# Substitutions in a minibinder against peptide-methionine (R)-S-oxide reductase

A loop tryptophan stands out at this site on the target, peptide-methionine (R)-S-oxide reductase, an enzyme that repairs oxidized methionine. Facing it is a 65-residue minibinder. All structures and binding changes here come from computational prediction, not laboratory measurement.

Target sequence: MMRRDFLSRTAAAFGLAGAGGTAAHAASGSYPVTRTEAEWREMLTDAEFRVMREEGTERAYTSPLHDLKTEGTYLCRGCDQELYSSEDKFDSGTGWPSFTQPVADSAVGTKPDRSLFMVRTEVHCSRCGSHLGHIFEDGPEPTGLRHCINGVSLTFREA

Starting binder: GYHFKNKKFSELPPEMREIYIKNIPGIISDEELENMSFDVFLALLDNLPKEIKKKIDRDFKKLEQ

Folding the sequences together gives this model.
Amino acid sequence: MMRRDFLSRTAAAFGLAGAGGTAAHAASGSYPVTRTEAEWREMLTDAEFRVMREEGTERAYTSPLHDLKTEGTYLCRGCDQELYSSEDKFDSGTGWPSFTQPVADSAVGTKPDRSLFMVRTEVHCSRCGSHLGHIFEDGPEPTGLRHCINGVSLTFREA
Amino acid sequence: GYHFKNKKFSELPPEMREIYIKNIPGIISDEELENMSFDVFLALLDNLPKEIKKKIDRDFKKLEQ
Repeated sequence: MMRRDFLSRTAAAFGLAGAGGTAAHAASGSYPVTRTEAEWREMLTDAEFRVMREEGTERAYTSPLHDLKTEGTYLCRGCDQELYSSEDKFDSGTGWPSFTQPVADSAVGTKPDRSLFMVRTEVHCSRCGSHLGHIFEDGPEPTGLRHCINGVSLTFREA
Repeated sequence: GYHFKNKKFSELPPEMREIYIKNIPGIISDEELENMSFDVFLALLDNLPKEIKKKIDRDFKKLEQ
């Protein structure tokens, strides 16, 4: 039946074989940097909090980092961990800062995101757990991956 | 793989589009949706209230039955 077949193919097509990081434990503040909700709200704007702590997504084409071409390093807004390099940045045409890979595999963690009739791979800072965005398999060489990252989750340090 | 880059909302099957549309707050016109990229549409869905996202998930489960 087309309805059943399409729904299955759509879910599979969006799904990465995500390892799903550490299952339920990732929700508990197992990260090296932890803060209370009140501390996060004091540090972050409402827009940043909604993305980084509540897994929202900023509107496309709103980040000043989207068009940034300066050489440098993109850091976690929540804890200053190095996450991405300008060397791995590309214009995906989607309206979000996009990278082929992090500075190191250990800089980020991932988990499956099974909401909204999709299976996506969520990516977050491995140090403080703040949500960054999602990983898709439609990226360019060398990795074939697109790390689609919310600019509000990042700060930039010029080389 | 490549799956959804450059895909538009209008390229989804009608049954999927109907579920998403009936659960959105009604702030997006049909014209805006017709040419909206799927990535932009996903960002709108990500920002919906949790209750609405849960209802979308329930409606899709009904469709799978």

Every substitution is made in the binder, and each variant is built on the template, the best design so far.

## p.Tyr20Arg/p.Ala43Glu/p.Asp57Asn

Problem: Tyr20 and Asp57 hydrogen-bond to the backbone of target Leu116; Ala43 rests against target Thr57 and Trp96. Does binding get worse or better with this variant?

Solution: Worse, the prediction says. Glu43 adds contacts with target Glu58, Arg59 and Ala60, and Asn57 keeps its bond, but Arg20 loses steady contact. That loss may outweigh the gains.

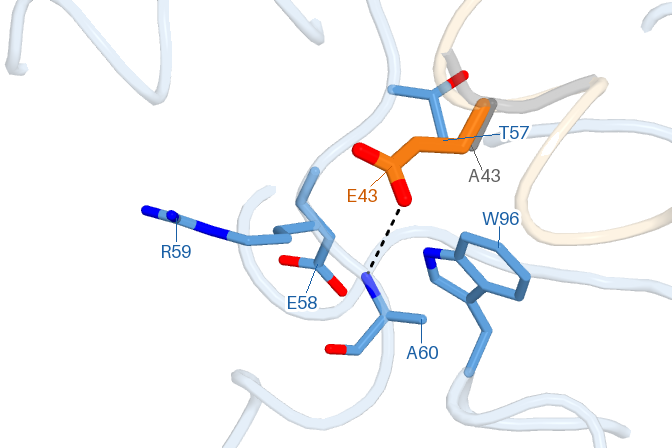
p.Ala43Glu near target Thr57, Ala60 and Trp96, with the old side chain gray, the new orange and the target blue. Each close-up shows one of several predicted models, with close polar atoms joined by dashes; only those that persist from model to model count as bonds in the text.

## p.Tyr20Met/p.Asn47Ser/p.Leu63Glu

Problem: Tyr20 and Asn47 hydrogen-bond to the target backbone at Leu116 and Thr57, respectively; Leu63 touches target Leu7. What consequence do these substitutions have for binding?

Solution: Predicted binding becomes far weaker, and the binder cannot be placed reliably. Methionine lacks tyrosine's hydroxyl and serine is shorter than asparagine, so both bonds may fail.

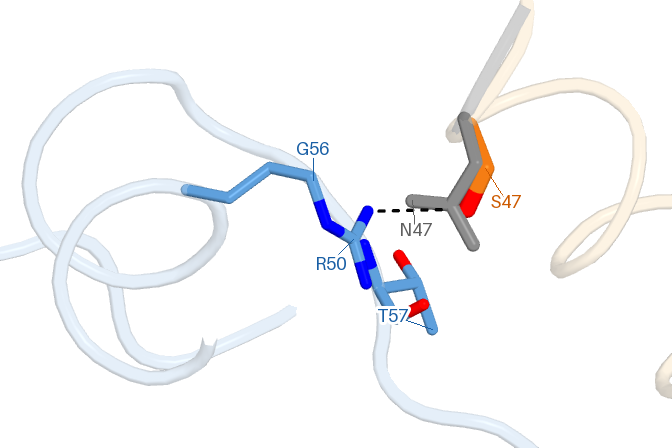
p.Asn47Ser near target Arg50, Gly56 and Thr57.

## p.Ala43Ser/p.Leu45Ile

Problem: Ala43 meets target Thr57 and Trp96; Leu45 meets target Leu116. Does this pair reduce the binder's hold?

Solution: Yes, the modelled hold is reduced. Both positions keep their partners, while binder Lys5 loses a backbone hydrogen bond to target Asp138. The contacts offer no clear cause.

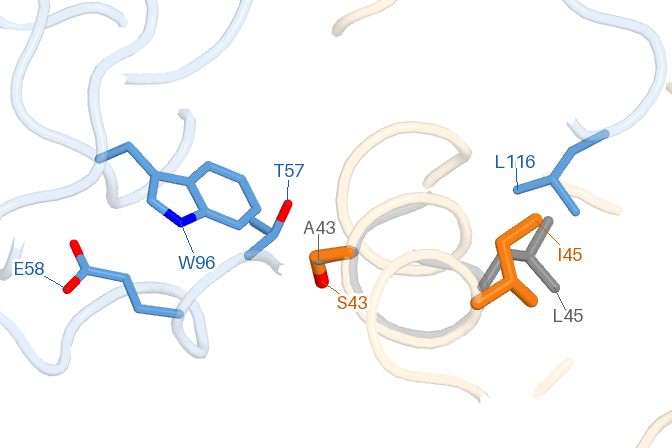
p.Ala43Ser/p.Leu45Ile with target Thr57, Trp96 and Leu116.

## p.Phe4Tyr/p.Val40Asp

Problem: Phe4 lies against target Phe14; Val40 only grazes target Ala60 and Trp96. Does this variant bind more tightly than the template?

Solution: Yes, it is predicted to bind more tightly and becomes the template. Tyr4 now meets target Phe136, while Asp40 stays marginal. The new aromatic pairing may help, though neither substitution is tested alone.

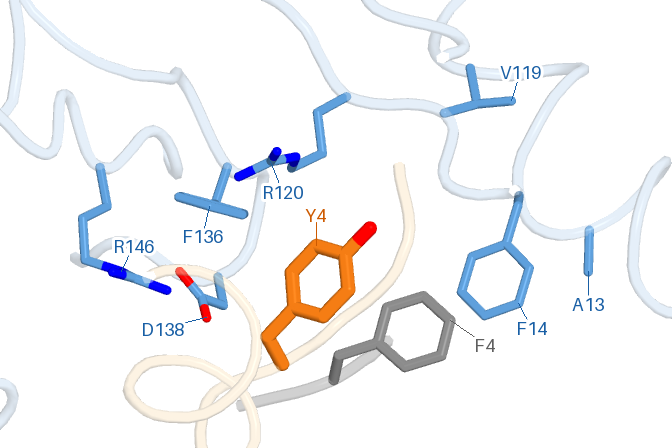
p.Phe4Tyr with target Phe14, Phe136 and Asp138.

## p.Asn6Gly

Problem: Asn6 sits in a loop without lasting target contact. Does glycine improve complementarity at the interface?

Solution: Yes, computed binding improves, and Gly6 is carried forward. The binder shifts: its Pro13 and Leu63 lose contacts near the target's N-terminus, while its Tyr2 gains a backbone-to-backbone hydrogen bond with target Phe117 and nestles against Phe117 and Met118. Glycine's flexibility may permit this arrangement.

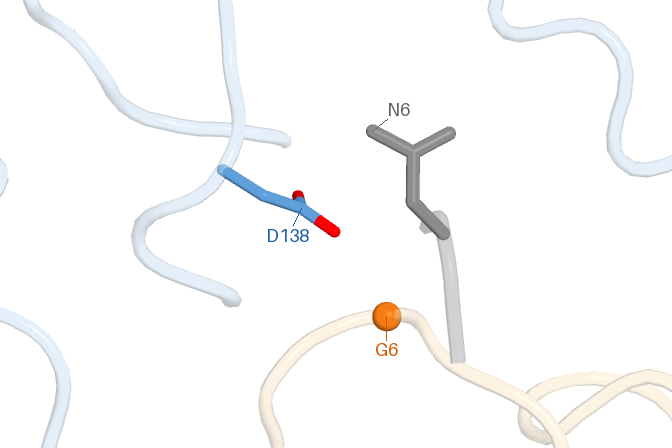
p.Asn6Gly near target Asp138, with the old binder overlaid on the new pose.

## p.Asp39Tyr/p.Ala43Leu/p.Asp46Phe

Problem: Asp39 and Asp46 form salt bridges with target Arg146 and Arg120, respectively; Ala43 touches target Thr57 and Trp96. Does binding get worse or better?

Solution: Far worse in the prediction, which finds no dependable arrangement. Removing both charges while adding bulk probably spoils this face of the binder's third helix.

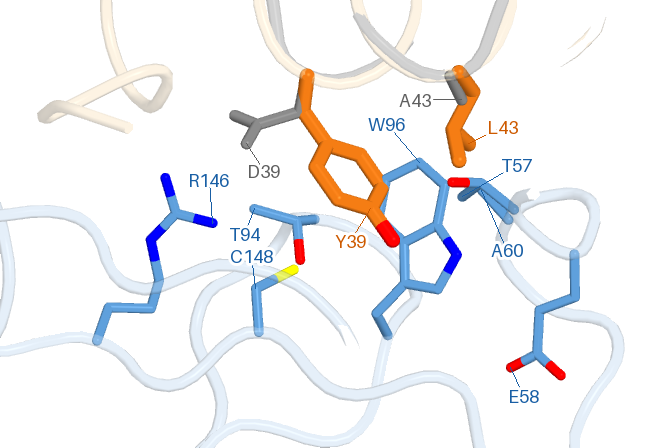
p.Asp39Tyr/p.Ala43Leu overlaid on the earlier pose, near target Thr57, Trp96 and Arg146.

## p.Asp40Leu

Problem: Asp40 just brushes target Ala60 and Trp96. What consequence does leucine have?

Solution: Essentially none; predicted binding is about unchanged, and the template stays. The binder shifts, but Leu40 remains equally peripheral, which may explain why both a charged and a hydrophobic residue fit.

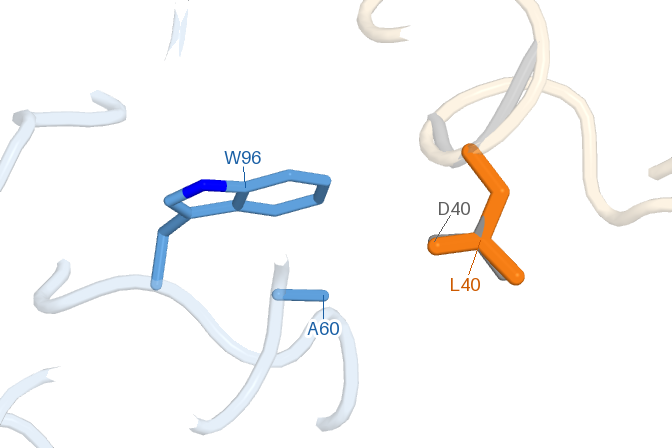
p.Asp40Leu beside target Ala60 and Trp96.

## p.Tyr20Glu/p.Asp40Val/p.Ala43Val

Problem: Tyr20 bonds to target Leu116 and touches Met118; Asp40 skims target Ala60 and Trp96; Ala43 meets target Thr57 and Trp96. Do these substitutions reduce the hold?

Solution: Yes, the expected hold is greatly reduced, with no trustworthy placement. Losing the tyrosine or crowding position 43 could be responsible.

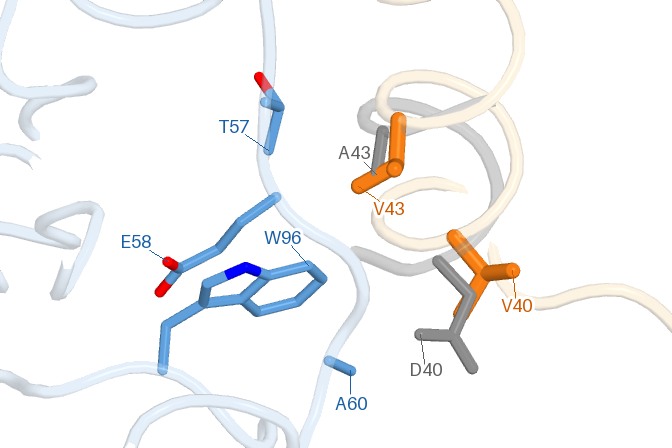
p.Asp40Val/p.Ala43Val near target Thr57, Ala60 and Trp96.

## p.Gly1Leu/p.Tyr20Leu/p.Glu64Tyr

Problem: Gly1 grazes target Phe117 and Val119, Tyr20 engages target Leu116 and Met118, and Glu64 touches target Phe117. Does this variant bind more tightly than the template?

Solution: No, far less tightly, as modelled. Leu1 reaches target Met118 and Tyr64 keeps its partner, but Leu20 disengages. The binder shifts, and its Tyr2 loses backbone bonds to target Phe117 and Val119. The added packing apparently cannot replace those anchors.

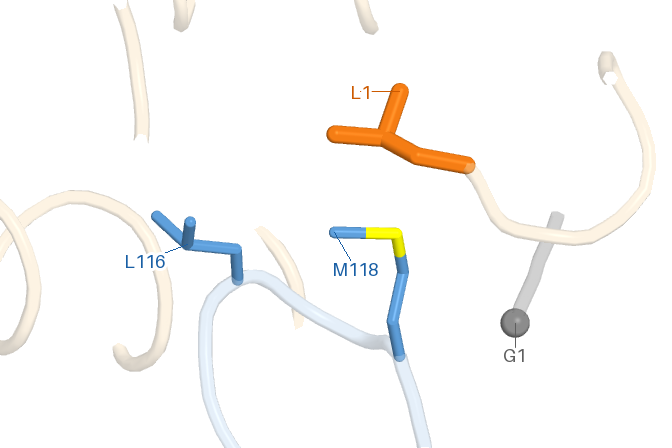
p.Gly1Leu near target Leu116 and Met118, with the old binder overlaid on the new pose.

## p.Asp57Leu

Problem: Asp57 hydrogen-bonds to the backbone of target Leu116. Does leucine improve complementarity?

Solution: No, predicted binding worsens sharply. Leu57 touches target Leu116, but its side chain cannot hydrogen-bond. The binder moves, and its Tyr2 loses contact with target Phe117 and Met118, suggesting that the missing bond helps align the partners.

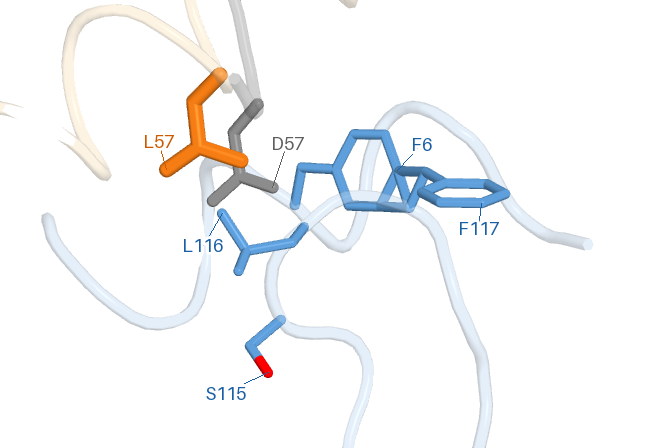
p.Asp57Leu beside target Ser115, Leu116 and Phe117.

## p.Ile21Met/p.Pro25Ala/p.Asp57Glu

Problem: Ile21 and Pro25 have no persistent target partners; Asp57 bonds to the backbone of target Leu116. Does binding get worse or better?

Solution: Better, by prediction, and all three substitutions enter the template. The longer Glu57 keeps the bond and also presses against target Leu116. Replacing proline might additionally steady the first helix, so the credit cannot be assigned.

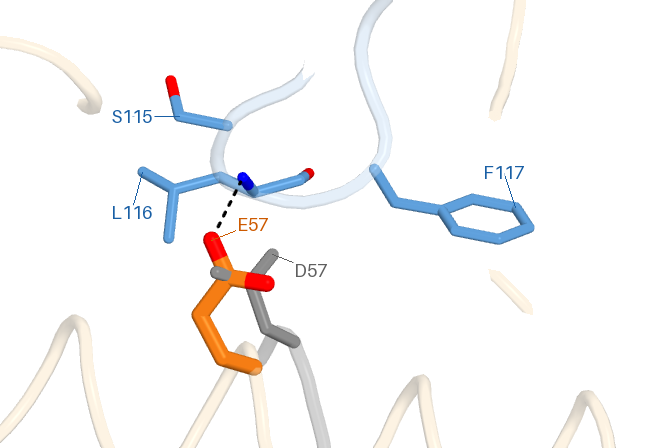
p.Asp57Glu beside target Ser115, Leu116 and Phe117.

## p.Leu42Trp/p.Phe60Met

Problem: Leu42 fits among target Met118, Arg120 and Phe136; Phe60 leans on target Phe117. What consequence does this pair have?

Solution: Computed binding becomes much weaker. Trp42 loses target Phe136 but keeps its other partners, and Met60 still touches target Phe117. Tryptophan may be too bulky, or methionine a poor stand-in for an aromatic ring.

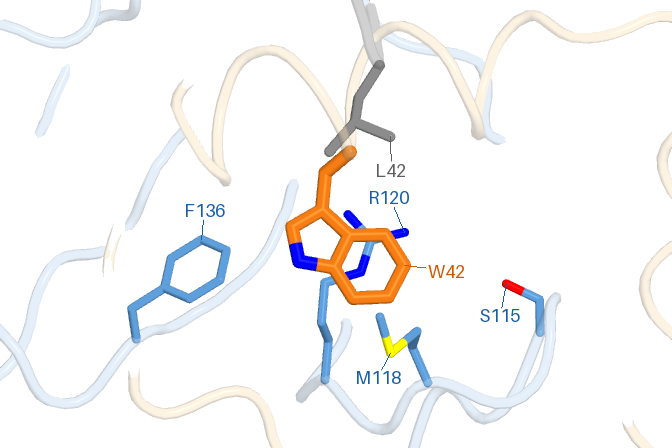
p.Leu42Trp among target Met118, Arg120 and Phe136.

## p.Lys54Glu

Problem: Lys54, in the fourth helix, makes no sustained target contact. Does reversing its charge reduce the hold?

Solution: No, the predicted hold is essentially unaffected, probably because Glu54 also stays clear of the target. The template keeps lysine.

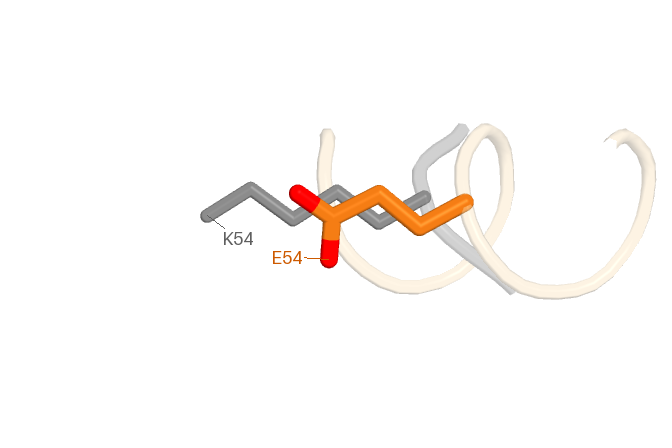
p.Lys54Glu, with no target residue near enough to draw.

## p.Tyr2Ile/p.Asp39Asn/p.Asp46Thr

Problem: Tyr2 pairs its backbone with target Phe117 and Val119. Asp39 bridges to target Arg146, and Asp46 to target Arg120 while hydrogen-bonding to Thr57. Does this variant bind more tightly than the template?

Solution: No, far less tightly in the prediction, and no convincing complex emerges. Neutral polar residues cannot form salt bridges, a plausible cause, although losing the Tyr2 ring may contribute.

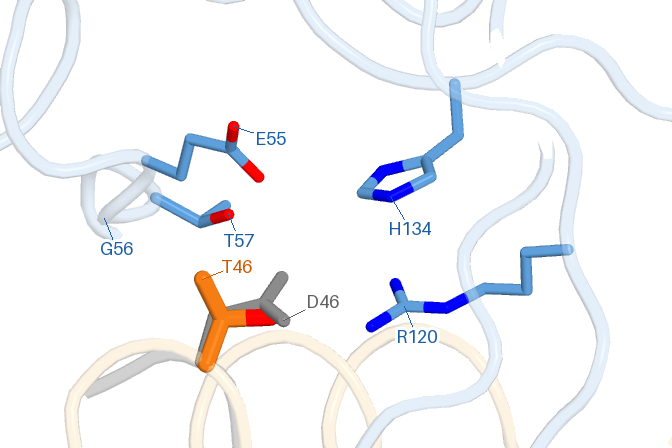
p.Asp46Thr overlaid on the earlier pose, near target Thr57, Arg120 and His134.

## p.Tyr20Ala/p.Asp39Arg/p.Asp40Leu

Problem: Tyr20 engages target Leu116 and Met118, Asp39 meets target Thr94 and Arg146, and Asp40 skims target Ala60, Thr94 and Trp96. Do these substitutions improve complementarity?

Solution: No, modelled binding worsens greatly, leaving the binder's position uncertain. Leu40 is tolerated alone, so suspicion falls on the missing tyrosine and on repulsion between Arg39 and target Arg146.

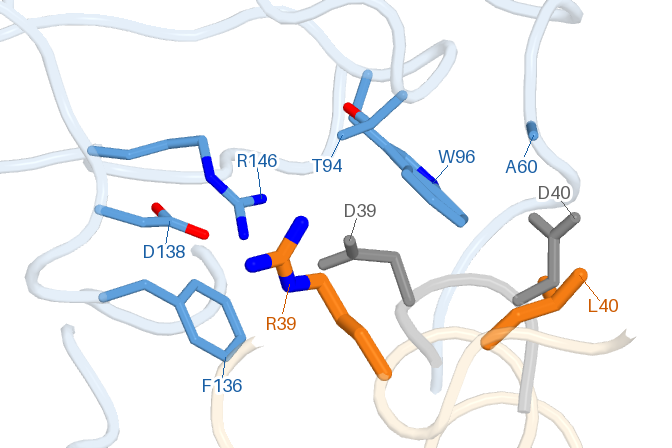
p.Asp39Arg/p.Asp40Leu overlaid on the earlier pose, near target Thr94, Trp96 and Arg146.

## p.Leu12Phe/p.Asp46Met

Problem: Leu12 touches target Met118; Asp46 bonds to target Thr57 and Arg120. Does binding get worse or better?

Solution: Far worse, as computed, with no reliable docking. Methionine supplies neither aspartate's charge nor its strong hydrogen bonding, the likelier explanation, though the larger Phe12 could also interfere.

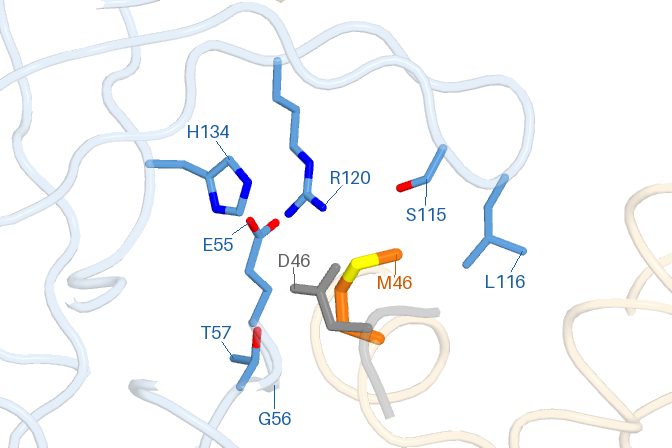
p.Asp46Met near target Thr57, Arg120 and His134.

## p.Asp39Glu/p.Ala43Gln

Problem: Asp39 touches target Thr94 and bridges to Arg146; Ala43 lies against target Thr57 and Trp96. What consequence does lengthening both have?

Solution: Predicted binding becomes weaker. Gln43 gains contacts, including a bond to the backbone of target Thr57. Glu39 keeps the bridge and reaches target Trp96, but approaches the target's negative Asp138. Repulsion or crowding may outweigh the additions.

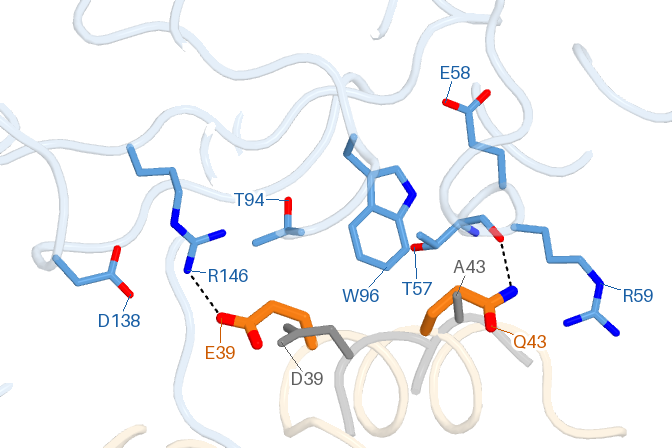
p.Asp39Glu/p.Ala43Gln with target Thr57, Trp96, Asp138 and Arg146.

## p.Lys62Glu

Problem: Lys62, near the binder's C-terminus, has no regular target partner. Does glutamate reduce the hold?

Solution: No, the expected hold is about the same, and the template stays. Glu62 gains a backbone hydrogen bond with target Arg3, which seemingly adds little.

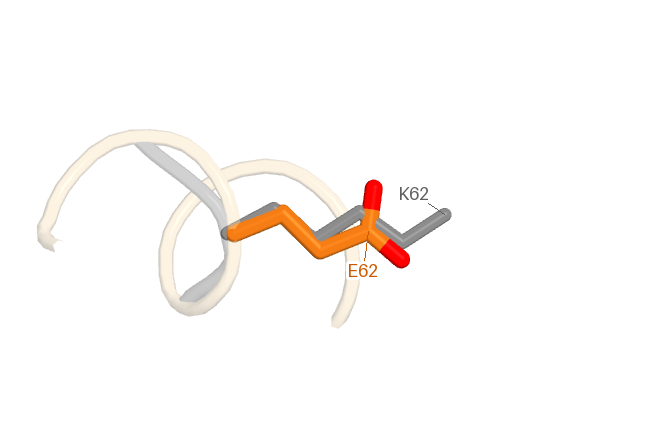
p.Lys62Glu, with the old binder overlaid on the new pose and no target residue near enough to draw.

## What this target wants from a binder

The best design carries p.Phe4Tyr/p.Asn6Gly/p.Ile21Met/p.Pro25Ala/p.Val40Asp/p.Asp57Glu. It is predicted to bind far better than the start, through a confidently modelled interface.

Final binder: GYHYKGKKFSELPPEMREIYMKNIAGIISDEELENMSFDDFLALLDNLPKEIKKKIERDFKKLEQ

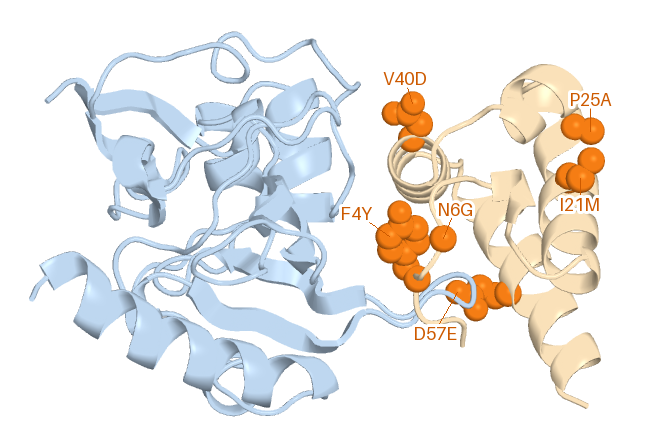
The final complex, with the target pale blue, the binder pale orange and side chains that differ from the start as orange spheres.

The predictions favor a binder that surrounds the target's Leu116 to Val119 loop with hydrophobic side chains while hydrogen-bonding to its backbone. Binder Tyr2, Tyr20 and Glu57 supply the bonds, and Leu12, Met16, Phe38, Leu42, Leu45, Ile56 and Phe60 supply much of the packing. Glycine at binder position 6, the only gain isolated by a single substitution, seems to help indirectly.

On the third helix, they favor aspartates at 39 and 46 facing target Arg146 and Arg120, with a small Ala43 against target Thr57 and Trp96. Nearby, binder Asn47 bonds to target Arg50 and Thr57. Positions 40, 54 and 62 tolerate the single substitutions tried.

The predictions argue against a hydrophobic replacement at 57. They also discourage replacing Tyr20, removing either bridging charge, or enlarging positions 42 and 43, although that evidence comes from combined substitutions. Extra contacts alone do not ensure better predicted binding.